# Fitting an antibody Fv to a charged site on a YqcC-like protein

A binder at this site has to handle opposite charges and an aromatic ring within a few residues of one another. A helix presents acidic side chains, and the loop that follows carries an arginine beside a phenylalanine. Covering such a surface strips water from charged groups, which then need new partners. The target is a YqcC-like domain-containing protein from Gammaproteobacteria, and the binder is an antibody Fv.

Target sequence: MELSQCQARSAELLLEIEAEMRRIGLWAQEAPSAADLASPLPFCCDTLNFAQWLQFVFLPRMKILLEAGAALPSQCGLAPMAEESFRFVEINTVKISALLRQVDDTLTAGAENCSSH

Starting Fv: VH: EVQLQESGPSLVKPSQTLSLTCSVTGDTINSNGWSWIRKFPGNKLEYMGYISDSGTAYYHPSLKSRISITRDTSKNQYYLQLNSVTTEDTATYYCASVSASVWGAGTTVTVSS VL: DIVLTQSPATLSVTPGDSVSLSCRASQSVGKRLHWYQQKSHESPRLLIKYASTLASGIPSRFSGSGSGTDFTLSINSVETEDFGMYFCQQTPFGSDTFGGGTKLEIK

Structure prediction before any mutation:
């Protein structure tokens, strides 16, 4: 997959992820505190749940990178994190998890076609 | 209404493989995640692992060399296999949804010569 | 290896008392801490998920609090049906661990 196709596909997937999060009730109205968002741990796992991390950390960061034409991360581990994090969510998360897997796959394919950092 | 039922042997000899079946009604096996949990004598619980809705299995590290969790969508069942059992594997085995909202009644398995 | 230490091991109370059960994790688990009840001859029952969210069908006298390493399950005005074992659980990727449990018994 060419880099520009990877960026276009990623942008499409991010929109679908937001739409699905809103549809299934995972999109919060209030942001976490600045201290919680500044966690140094992966996924902010000590301060945020995974849905909060997606909404307030991952999606905004990816939007900034895409708008700047900057290199995207080469892998994120979204799919296994989603499967673990949504275990106790009683709503159907099959579609959101599949979208996150497609992001992981797209980012891996993009890294294979360029020297990403 | 989702219901889970464990089935399998109540007695297994040491070094053999313990095989349990969980039959699911009221839900489709591949639309959810499913787990195995066991309770030892003395009221200690152990999470053994789960199979996700995508079919990926995740196992407790202490068991990963000898455990397998699989499913069969045509029978609407999922399975536990535990190899090379010892008397320390004597426990009550539960199947449960991965959200822990639905549990089977449990099946007691004794490992003895 | 995350170890969950529950205290006290046994808590003897009279119906109507309010109680708190402690669970401490050996390292931070964020809010990925869940509470279960198990009465004699019954399957475990999820009470609290993600430290503080009441599971479906659980009475409001149960509540949970905490994050990181220190967690509390509270029962406001214990009822006779509440006696039994209580376990905490932390969750990652099938490597979940349970605490050793607290027995809530009639005084």
């Amino acid at each position: 997959m060419e880099l520009s196709q990877c960026q276009a596909r990623s942008a499409e997937l991010l929109l679908e992820i937001e739409a699905e999060m809103r549809r299934i009730g995972l999109w919060a109205q209030e942001a976490p505190s600045a201290a919680d968002l500044a966690s140094p741990l992966p996924f902010c796992c000590d301060t945020l749940n995974f849905a909060q991390w997606l909404q307030f950390v991952f999606l905004p960061r990816m939007k900034i990178l895409l708008e700047a034409g900057a290199a995207l991360p080469s892998q994120c581990g979204l799919a296994p994190m989603a499967e673990e994090s949504f275990r106790f969510v009683e709503i159907n998360t099959v579609k959101i998890s599949a979208l996150l897997r497609q992001v992981d796959d797209t980012l891996t394919a993009g890294a294979e076609n360029c020297s990403s950092h | 209404e989702v219901q889970l039922q464990e089935s399998g042997p109540s007695l297994v000899k040491p070094s053999q493989t313990l095989s349990l079946t969980c039959s699911v009604t009221g839900d489709t096996i591949n639309s959810n995640g499913w787990s195995w949990i066991r309770k030892f004598p003395g009221n200690k619980l152990e999470y053994m692992g789960y199979i996700s809705d995508s079919g990926t299995a995740y196992y407790h590290p202490s068991l990963k060399s000898r455990i397998s969790i699989t499913r069969d969508t045509s029978k609407n069942q999922y399975y536990l296999q535990l190899n090379s059992v010892t008397t320390e594997d004597t426990a009550t085995y539960y199947c449960a949804s991965v959200s822990a909202s639905v549990w089977g009644a449990g099946t007691t398995v004794t490992v003895s010569s | 290896d995350i170890v969950l230490t529950q205290s006290p091991a046994t808590l003897s109370v009279t119906p109507g008392d309010s109680v708190s059960l402690s669970c401490r994790a050996s390292q931070s688990v964020g809010k990925r801490l869940h509470w279960y009840q198990q009465k004699s001859h019954e399957s475990p029952r999820l009470l609290i998920k993600y430290a503080s969210t009441l599971a479906s069908g659980i009475p409001s006298r149960f509540s949970g609090s905490g994050s990181g390493t220190d967690f509390t399950l509270s029962i406001n005005s214990v009822e006779t049906e509440d006696f039994g074992m209580y376990f905490c659980q932390q969750t990652p990727f099938g490597s979940d661990t349970f605490g050793g449990g607290t027995k809530l018994e009639i005084k």

All structures and binding changes here are computed predictions, not laboratory measurements. Binder residues carry H: or L: for the heavy or light chain, and target residues have no prefix. Numbering runs sequentially along each chain and follows no antibody scheme.

At the start, the heavy chain's CDR-H2 faces E83, both chains meet E84 and R87, and the light chain surrounds F88. Each mutant is built on the working design, the best so far, and compared with it.

## CDR-H1 and the surroundings of F88

We begin with S to N at position H:31, where the serine makes no steady contact with the target. This variant is predicted to bind about as well as the working design, which stays as it is. The asparagine finds no partner either, so the position seems to lie outside the interface.

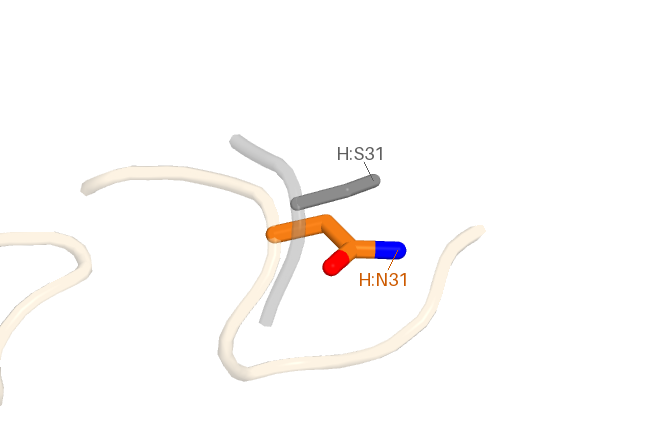
The S to N edit at H:31, with no target residue near enough to draw; close-ups show the old side chain in gray, the new one in orange and target residues in blue. Dashes in these pictures mark polar contacts in a single prediction; the description keeps to bonds found in a majority of the models.

Next is T to M at position L:91, in CDR-L3, where the threonine rests against F88. Predicted binding drops, and the threonine stays. Methionine lies against E84 and R87 instead of F88. It probably gives up a useful contact to put a nonpolar chain beside charges it cannot satisfy.

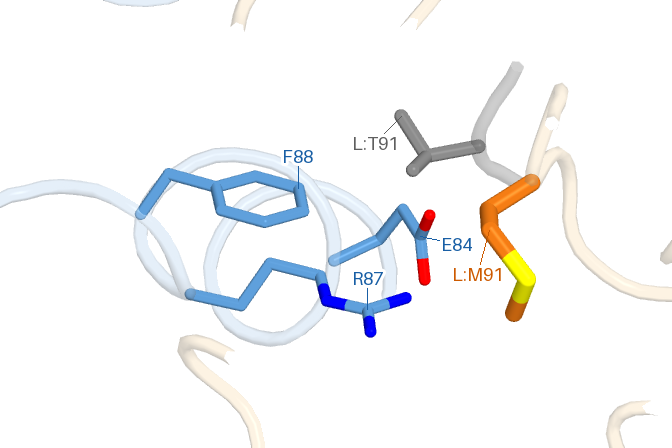
The T to M edit at L:91, with target residues E84, R87 and F88.

One mutant pairs Y to L at position H:58 with H to V at position L:34. The tyrosine hydrogen-bonds to E83, and the histidine sits against F88. Modelled binding gets much worse, and both edits are discarded. No reliable bound arrangement emerges, so there are no new contacts to read. Losing either the hydroxyl or the ring beside F88 could be responsible.

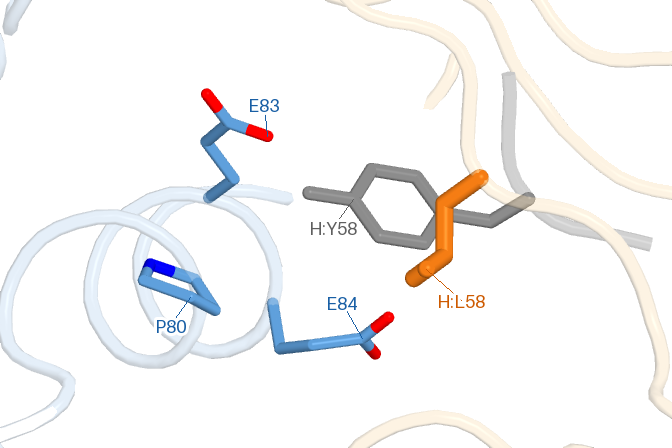
The Y to L edit at H:58, with target residues P80, E83 and E84.

Another combines Y to E at position H:50 with T to H at position L:91. This tyrosine hydrogen-bonds to E84 and lies along R87, while the threonine touches F88. With these in the sequence, expected affinity is far lower, and neither is kept. The Fv again cannot be placed with confidence. A carboxylate near E84 is a plausible problem, but so is a rigid ring at L:91.

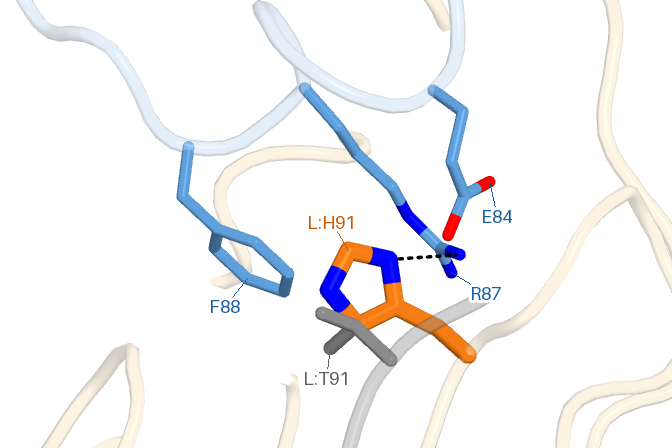
The T to H edit at L:91, with target residues E84, R87 and F88.

R to G at position L:32 removes a CDR-L1 side chain that hydrogen-bonds to the backbone of C45. The Fv becomes a much weaker binder in the prediction, so the arginine stays. How the mutant would sit is uncertain. The arginine likely tethers the light chain to the C45 loop, though glycine may also loosen CDR-L1 itself.

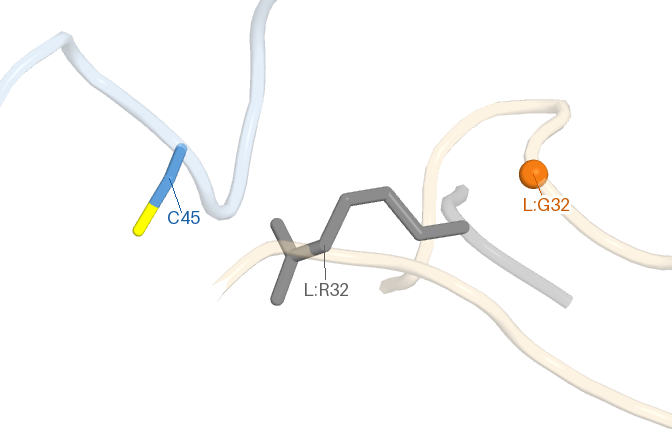
The R to G edit at L:32, with target residue C45.

H to R at position L:34 replaces the histidine against F88, this time alone. Carrying it, the Fv is probably a far weaker binder, and the edit is dropped. With no trustworthy model of the complex, I can only infer that the wall around F88 suits a compact ring better than a long, charged side chain.

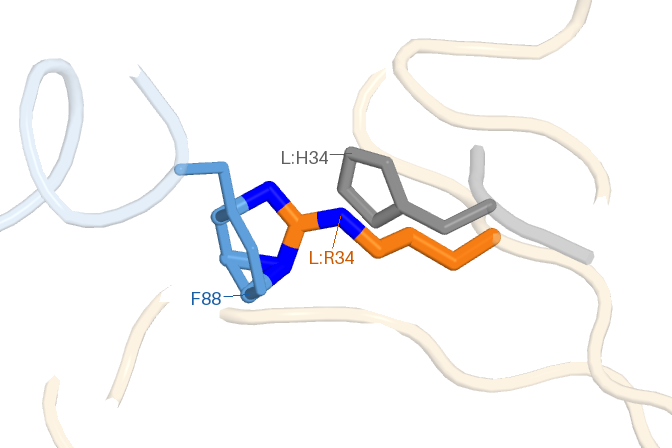
The H to R edit at L:34, with target residue F88.

## The flanks at CDR-L1 and CDR-H2

G to M at position L:30 adds a side chain where glycine only grazes C45 and D46. The variant is no different from the working design in predicted binding and is not adopted. Methionine does settle against D46 and T47. There is evidently room here, but nonpolar contact with these polar residues seems to earn little.

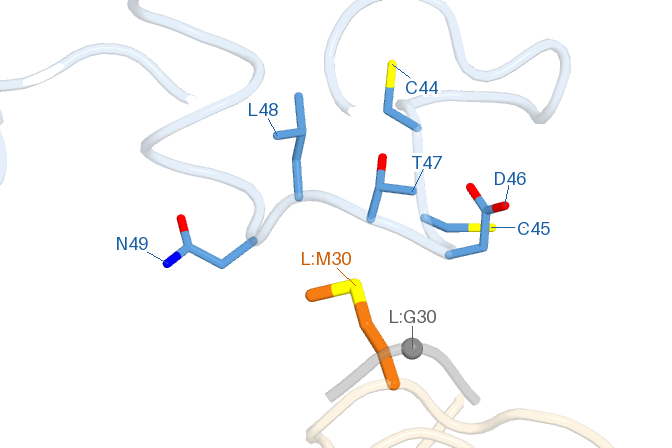
The G to M edit at L:30, with the target loop from C44 to N49.

D to Q at position H:53 comes together with P to T at position L:92. The aspartate sits close to the like charge of E83, and the proline just brushes E84. Predicted binding rises, and both edits enter the working design. The glutamine lightly touches V94, and the threonine's backbone hydrogen-bonds to E84. Removing the aspartate should ease repulsion, while replacing proline supplies a backbone NH that can serve an acid. Either or both could explain the gain.

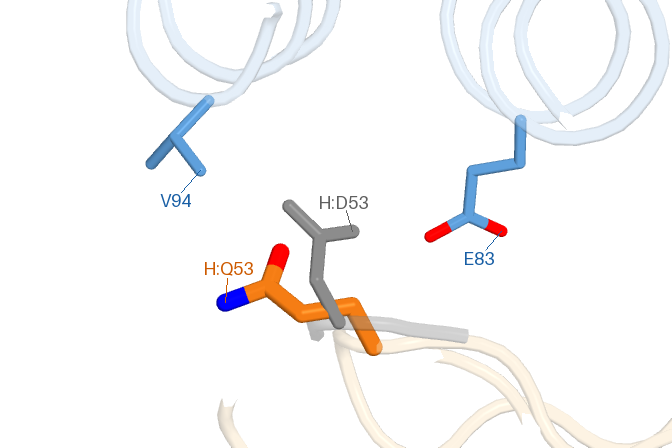
The D to Q edit at H:53, with target residues E83 and V94.

G to H at position L:30 returns to the glycine at the edge of C45 and D46. Modelled binding gets better, and the histidine is carried forward. It lies against D46, T47 and L48 and hydrogen-bonds to the T47 backbone. Elsewhere, L:R32 gains a bond to the L48 backbone and H:Y58 closes against E83. The comparison with methionine suggests that this loop rewards a side chain that can hydrogen-bond as well as fill space.

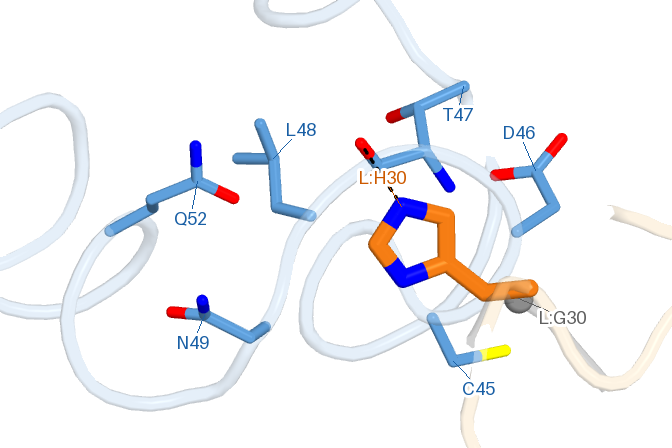
The G to H edit at L:30, with target residues C45, D46, T47, L48, N49 and Q52.

S to T at position H:54 adds a methyl group to a serine that now hydrogen-bonds to both E83 and R101. Expected affinity is lower, so the serine remains. Threonine keeps the bond to E83 but loses R101. Its branch probably stops the hydroxyl from lying where it can serve both.

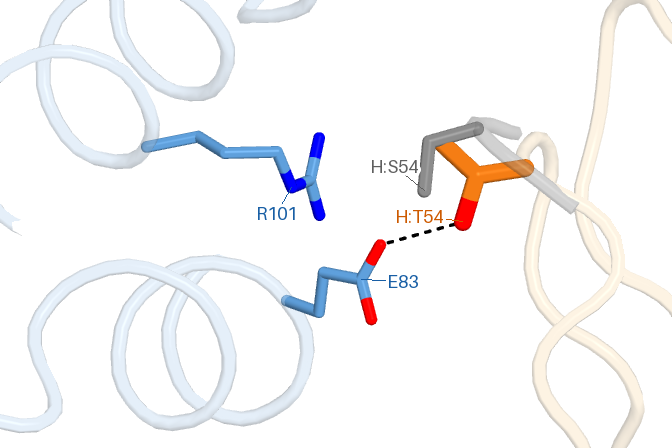
The S to T edit at H:54, with target residues E83 and R101.

## Contacts along E83 to F88

Y to S at position H:58 is paired with V to Y at position H:98. The old tyrosine touches P80 and E83 and hydrogen-bonds to the latter, while the valine, in CDR-H3, rests on R87. The Fv becomes a much weaker binder by prediction, and neither edit survives.

The serine makes no steady contact. The new tyrosine lies against E83 and R87, bonds to E84 and makes a backbone bond to R87, but the Fv shifts on the target. H:Y50 trades its hold on E84 and R87 for contact with E83, and H:S52 loses its bond to E83. Added bulk or the missing H:Y58 could drive the shift, and the new contacts apparently do not repay what is lost.

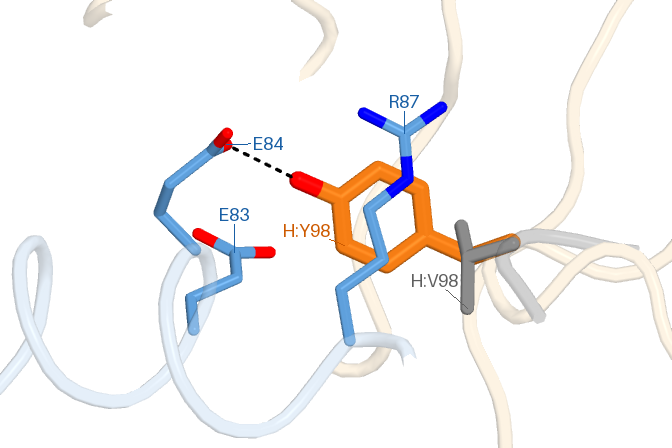
The V to Y edit at H:98, with target residues E83, E84 and R87.

R to G at position L:32 now accompanies Y to F at position L:50. The arginine touches C45 and bonds to the backbones of C45 and L48, and the tyrosine lies against F88 and bonds to the S85 backbone. This mutant is expected to bind far more weakly and is set aside. Glycine holds nothing, phenylalanine keeps F88 but cannot bond to S85, and H:Y47 no longer rests on R87. Since the glycine edit alone was already very costly, we learn little about the tyrosine's hydroxyl.

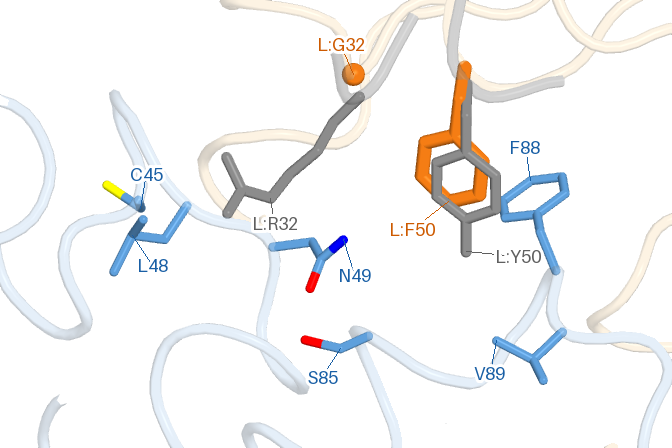
The Y to F edit at L:50 and R to G edit at L:32, with target residues C45, L48, N49, S85, F88 and V89.

S to N at position H:31 is tried again, with T to Q at position L:91. The serine has no steady partner, and the threonine now touches R87 and F88. This variant is a stronger predicted binder and becomes the working design, with both edits.

The asparagine still makes no steady contact. Glutamine keeps F88 and hydrogen-bonds to both the side chain and backbone of E84. The backbones of L:T92 and L:F93 also bond to E84, and L:F93 meets P80, although H:Y47 and H:Y58 lose some packing. Because the H:31 edit did nothing alone on the starting design, glutamine is the likely cause. It has roughly methionine's reach but ends in an amide that can satisfy E84, and it is more flexible than histidine.

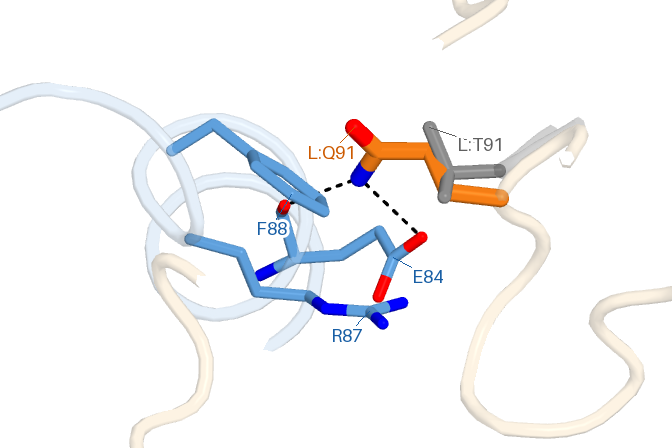
The T to Q edit at L:91, with target residues E84, R87 and F88.

## CDR-L3 and CDR-H2 against the helix

Q to G at position L:89 goes with F to M at position L:93. The glutamine only skims R87 and F88. The phenylalanine covers P80, M81 and E84, and its backbone bonds to E84. Predicted binding drops sharply, and both edits are rejected. Glycine has no steady contact, and methionine keeps P80 and E84 but loses M81. L:Q91 moves against E84, while L:H30 lets go of T47 and L48. That distant loss suggests the light chain sits differently, perhaps because of a cavity at L:89 or the missing ring at L:93.

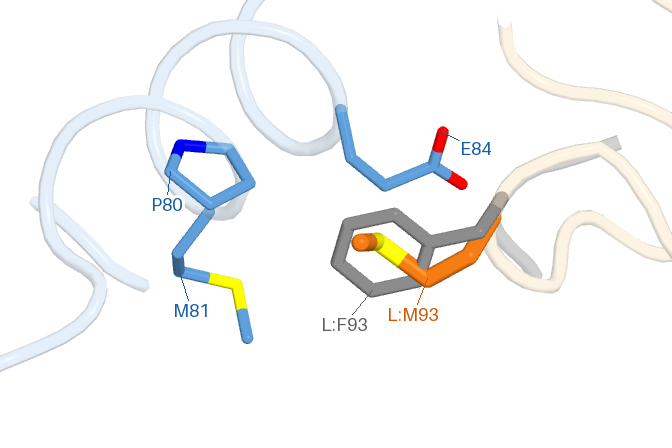
The F to M edit at L:93, with target residues P80, M81 and E84.

S to P at position H:54 is combined with F to Y at position L:93, changing the serine between E83 and R101 and the ring over P80, M81 and E84. Modelled binding gets worse, so the working design stands. Proline touches E83 but has no hydroxyl to bond with. Tyrosine keeps E84 and loses P80 and M81, perhaps because its polar tip suits that nonpolar patch poorly. L:Q91 gains packing against E84 and R87, but L:H30 releases T47 and H:S52 loses packing against E83. Either edit could account for the decline.

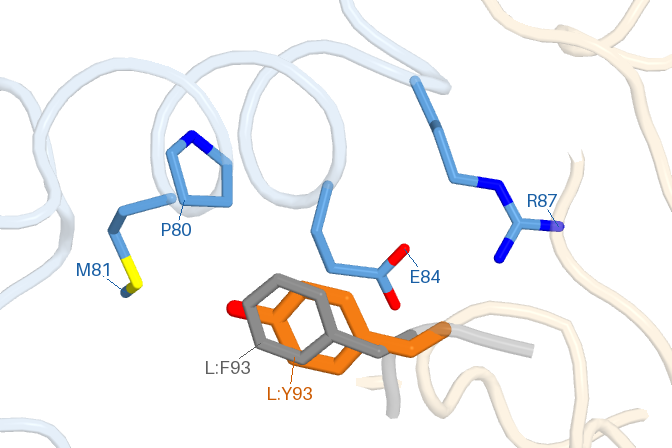
The F to Y edit at L:93, with target residues P80, M81, E84 and R87.

Q to R at position H:53 comes with F to A at position L:93. The glutamine rests on V94, and the phenylalanine covers the same helical patch. Expected affinity is lower, and neither edit is retained. Arginine still touches V94 and finds no salt bridge. Alanine touches only E84, without the backbone bond. Packing improves at H:Y47, H:Y58 and L:Q91, but H:S54 loses R101, and the hold of L:K49 and L:Y50 on F88 loosens. Uncovering P80 and M81 is a plausible cost, though the arginine may contribute.

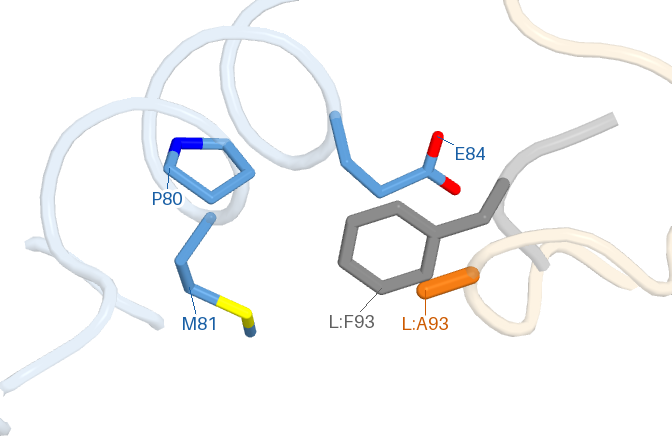
The F to A edit at L:93, with target residues P80, M81 and E84.

S to D at position H:54 puts a charge in place of the hydroxyl shared by E83 and R101. The Fv becomes a weaker predicted binder, and the serine is kept. Aspartate forms a salt bridge with R101 but sits close to E83, and H:Y58 loses its bond to that glutamate. The repulsion appears to outweigh the salt bridge. Neither threonine, proline nor aspartate serves both neighbors as serine does.

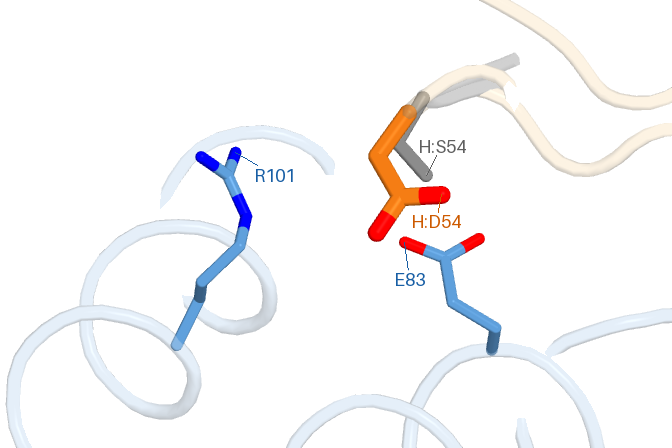
The S to D edit at H:54, with target residues E83 and R101.

## The interface as a whole

The best design carries H:N31, H:Q53, L:H30, L:Q91 and L:T92, with H:N31 probably a passenger. It is predicted to bind far better than the starting Fv, and its interface is modelled with confidence.

Final Fv: VH: EVQLQESGPSLVKPSQTLSLTCSVTGDTINNNGWSWIRKFPGNKLEYMGYISQSGTAYYHPSLKSRISITRDTSKNQYYLQLNSVTTEDTATYYCASVSASVWGAGTTVTVSS VL: DIVLTQSPATLSVTPGDSVSLSCRASQSVHKRLHWYQQKSHESPRLLIKYASTLASGIPSRFSGSGSGTDFTLSINSVETEDFGMYFCQQQTFGSDTFGGGTKLEIK

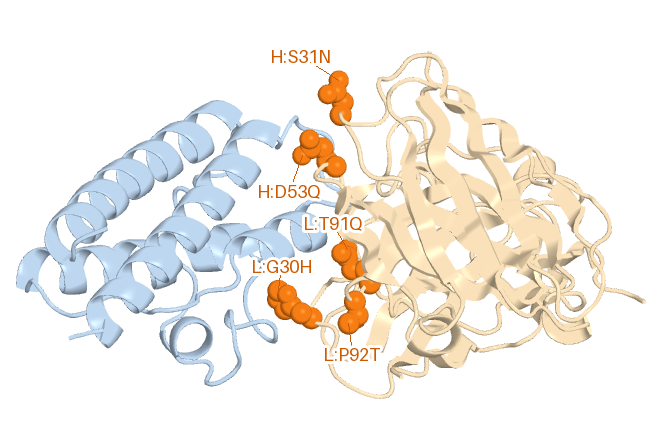
The final complex, with the target in pale blue, the binder in pale orange and side chains that differ from the start as orange spheres.

The predictions favor neutral hydrogen-bond donors around the acidic helix. H:S52, H:S54 and H:Y58 serve E83, with the small serine at H:54 also reaching R101. H:Y50, the amide of L:Q91 and the CDR-L3 backbone serve E84. Acids at H:53 and H:54 look best avoided, even where a salt bridge is available. L:D96 remains near E84 while pairing with R87, but it was never varied.

R87 also lies against H:Y50 and the compact H:V98, and it hydrogen-bonds to H:Y47 and the H:S99 backbone. F88 is enclosed by L:H34, L:L46, L:K49, L:Y50 and L:Q91, where the predictions disfavor arginine at L:34 and methionine at L:91. Phenylalanine at L:93 appears to suit P80 and M81, although every replacement came with a second edit.

At the C45 loop, the predictions favor side chains that can bond to the target's backbone: a long arginine at L:32 and a polar ring at L:30. Throughout the site, they argue against adding bulk or charge at the expense of hydrogen bonds already in place.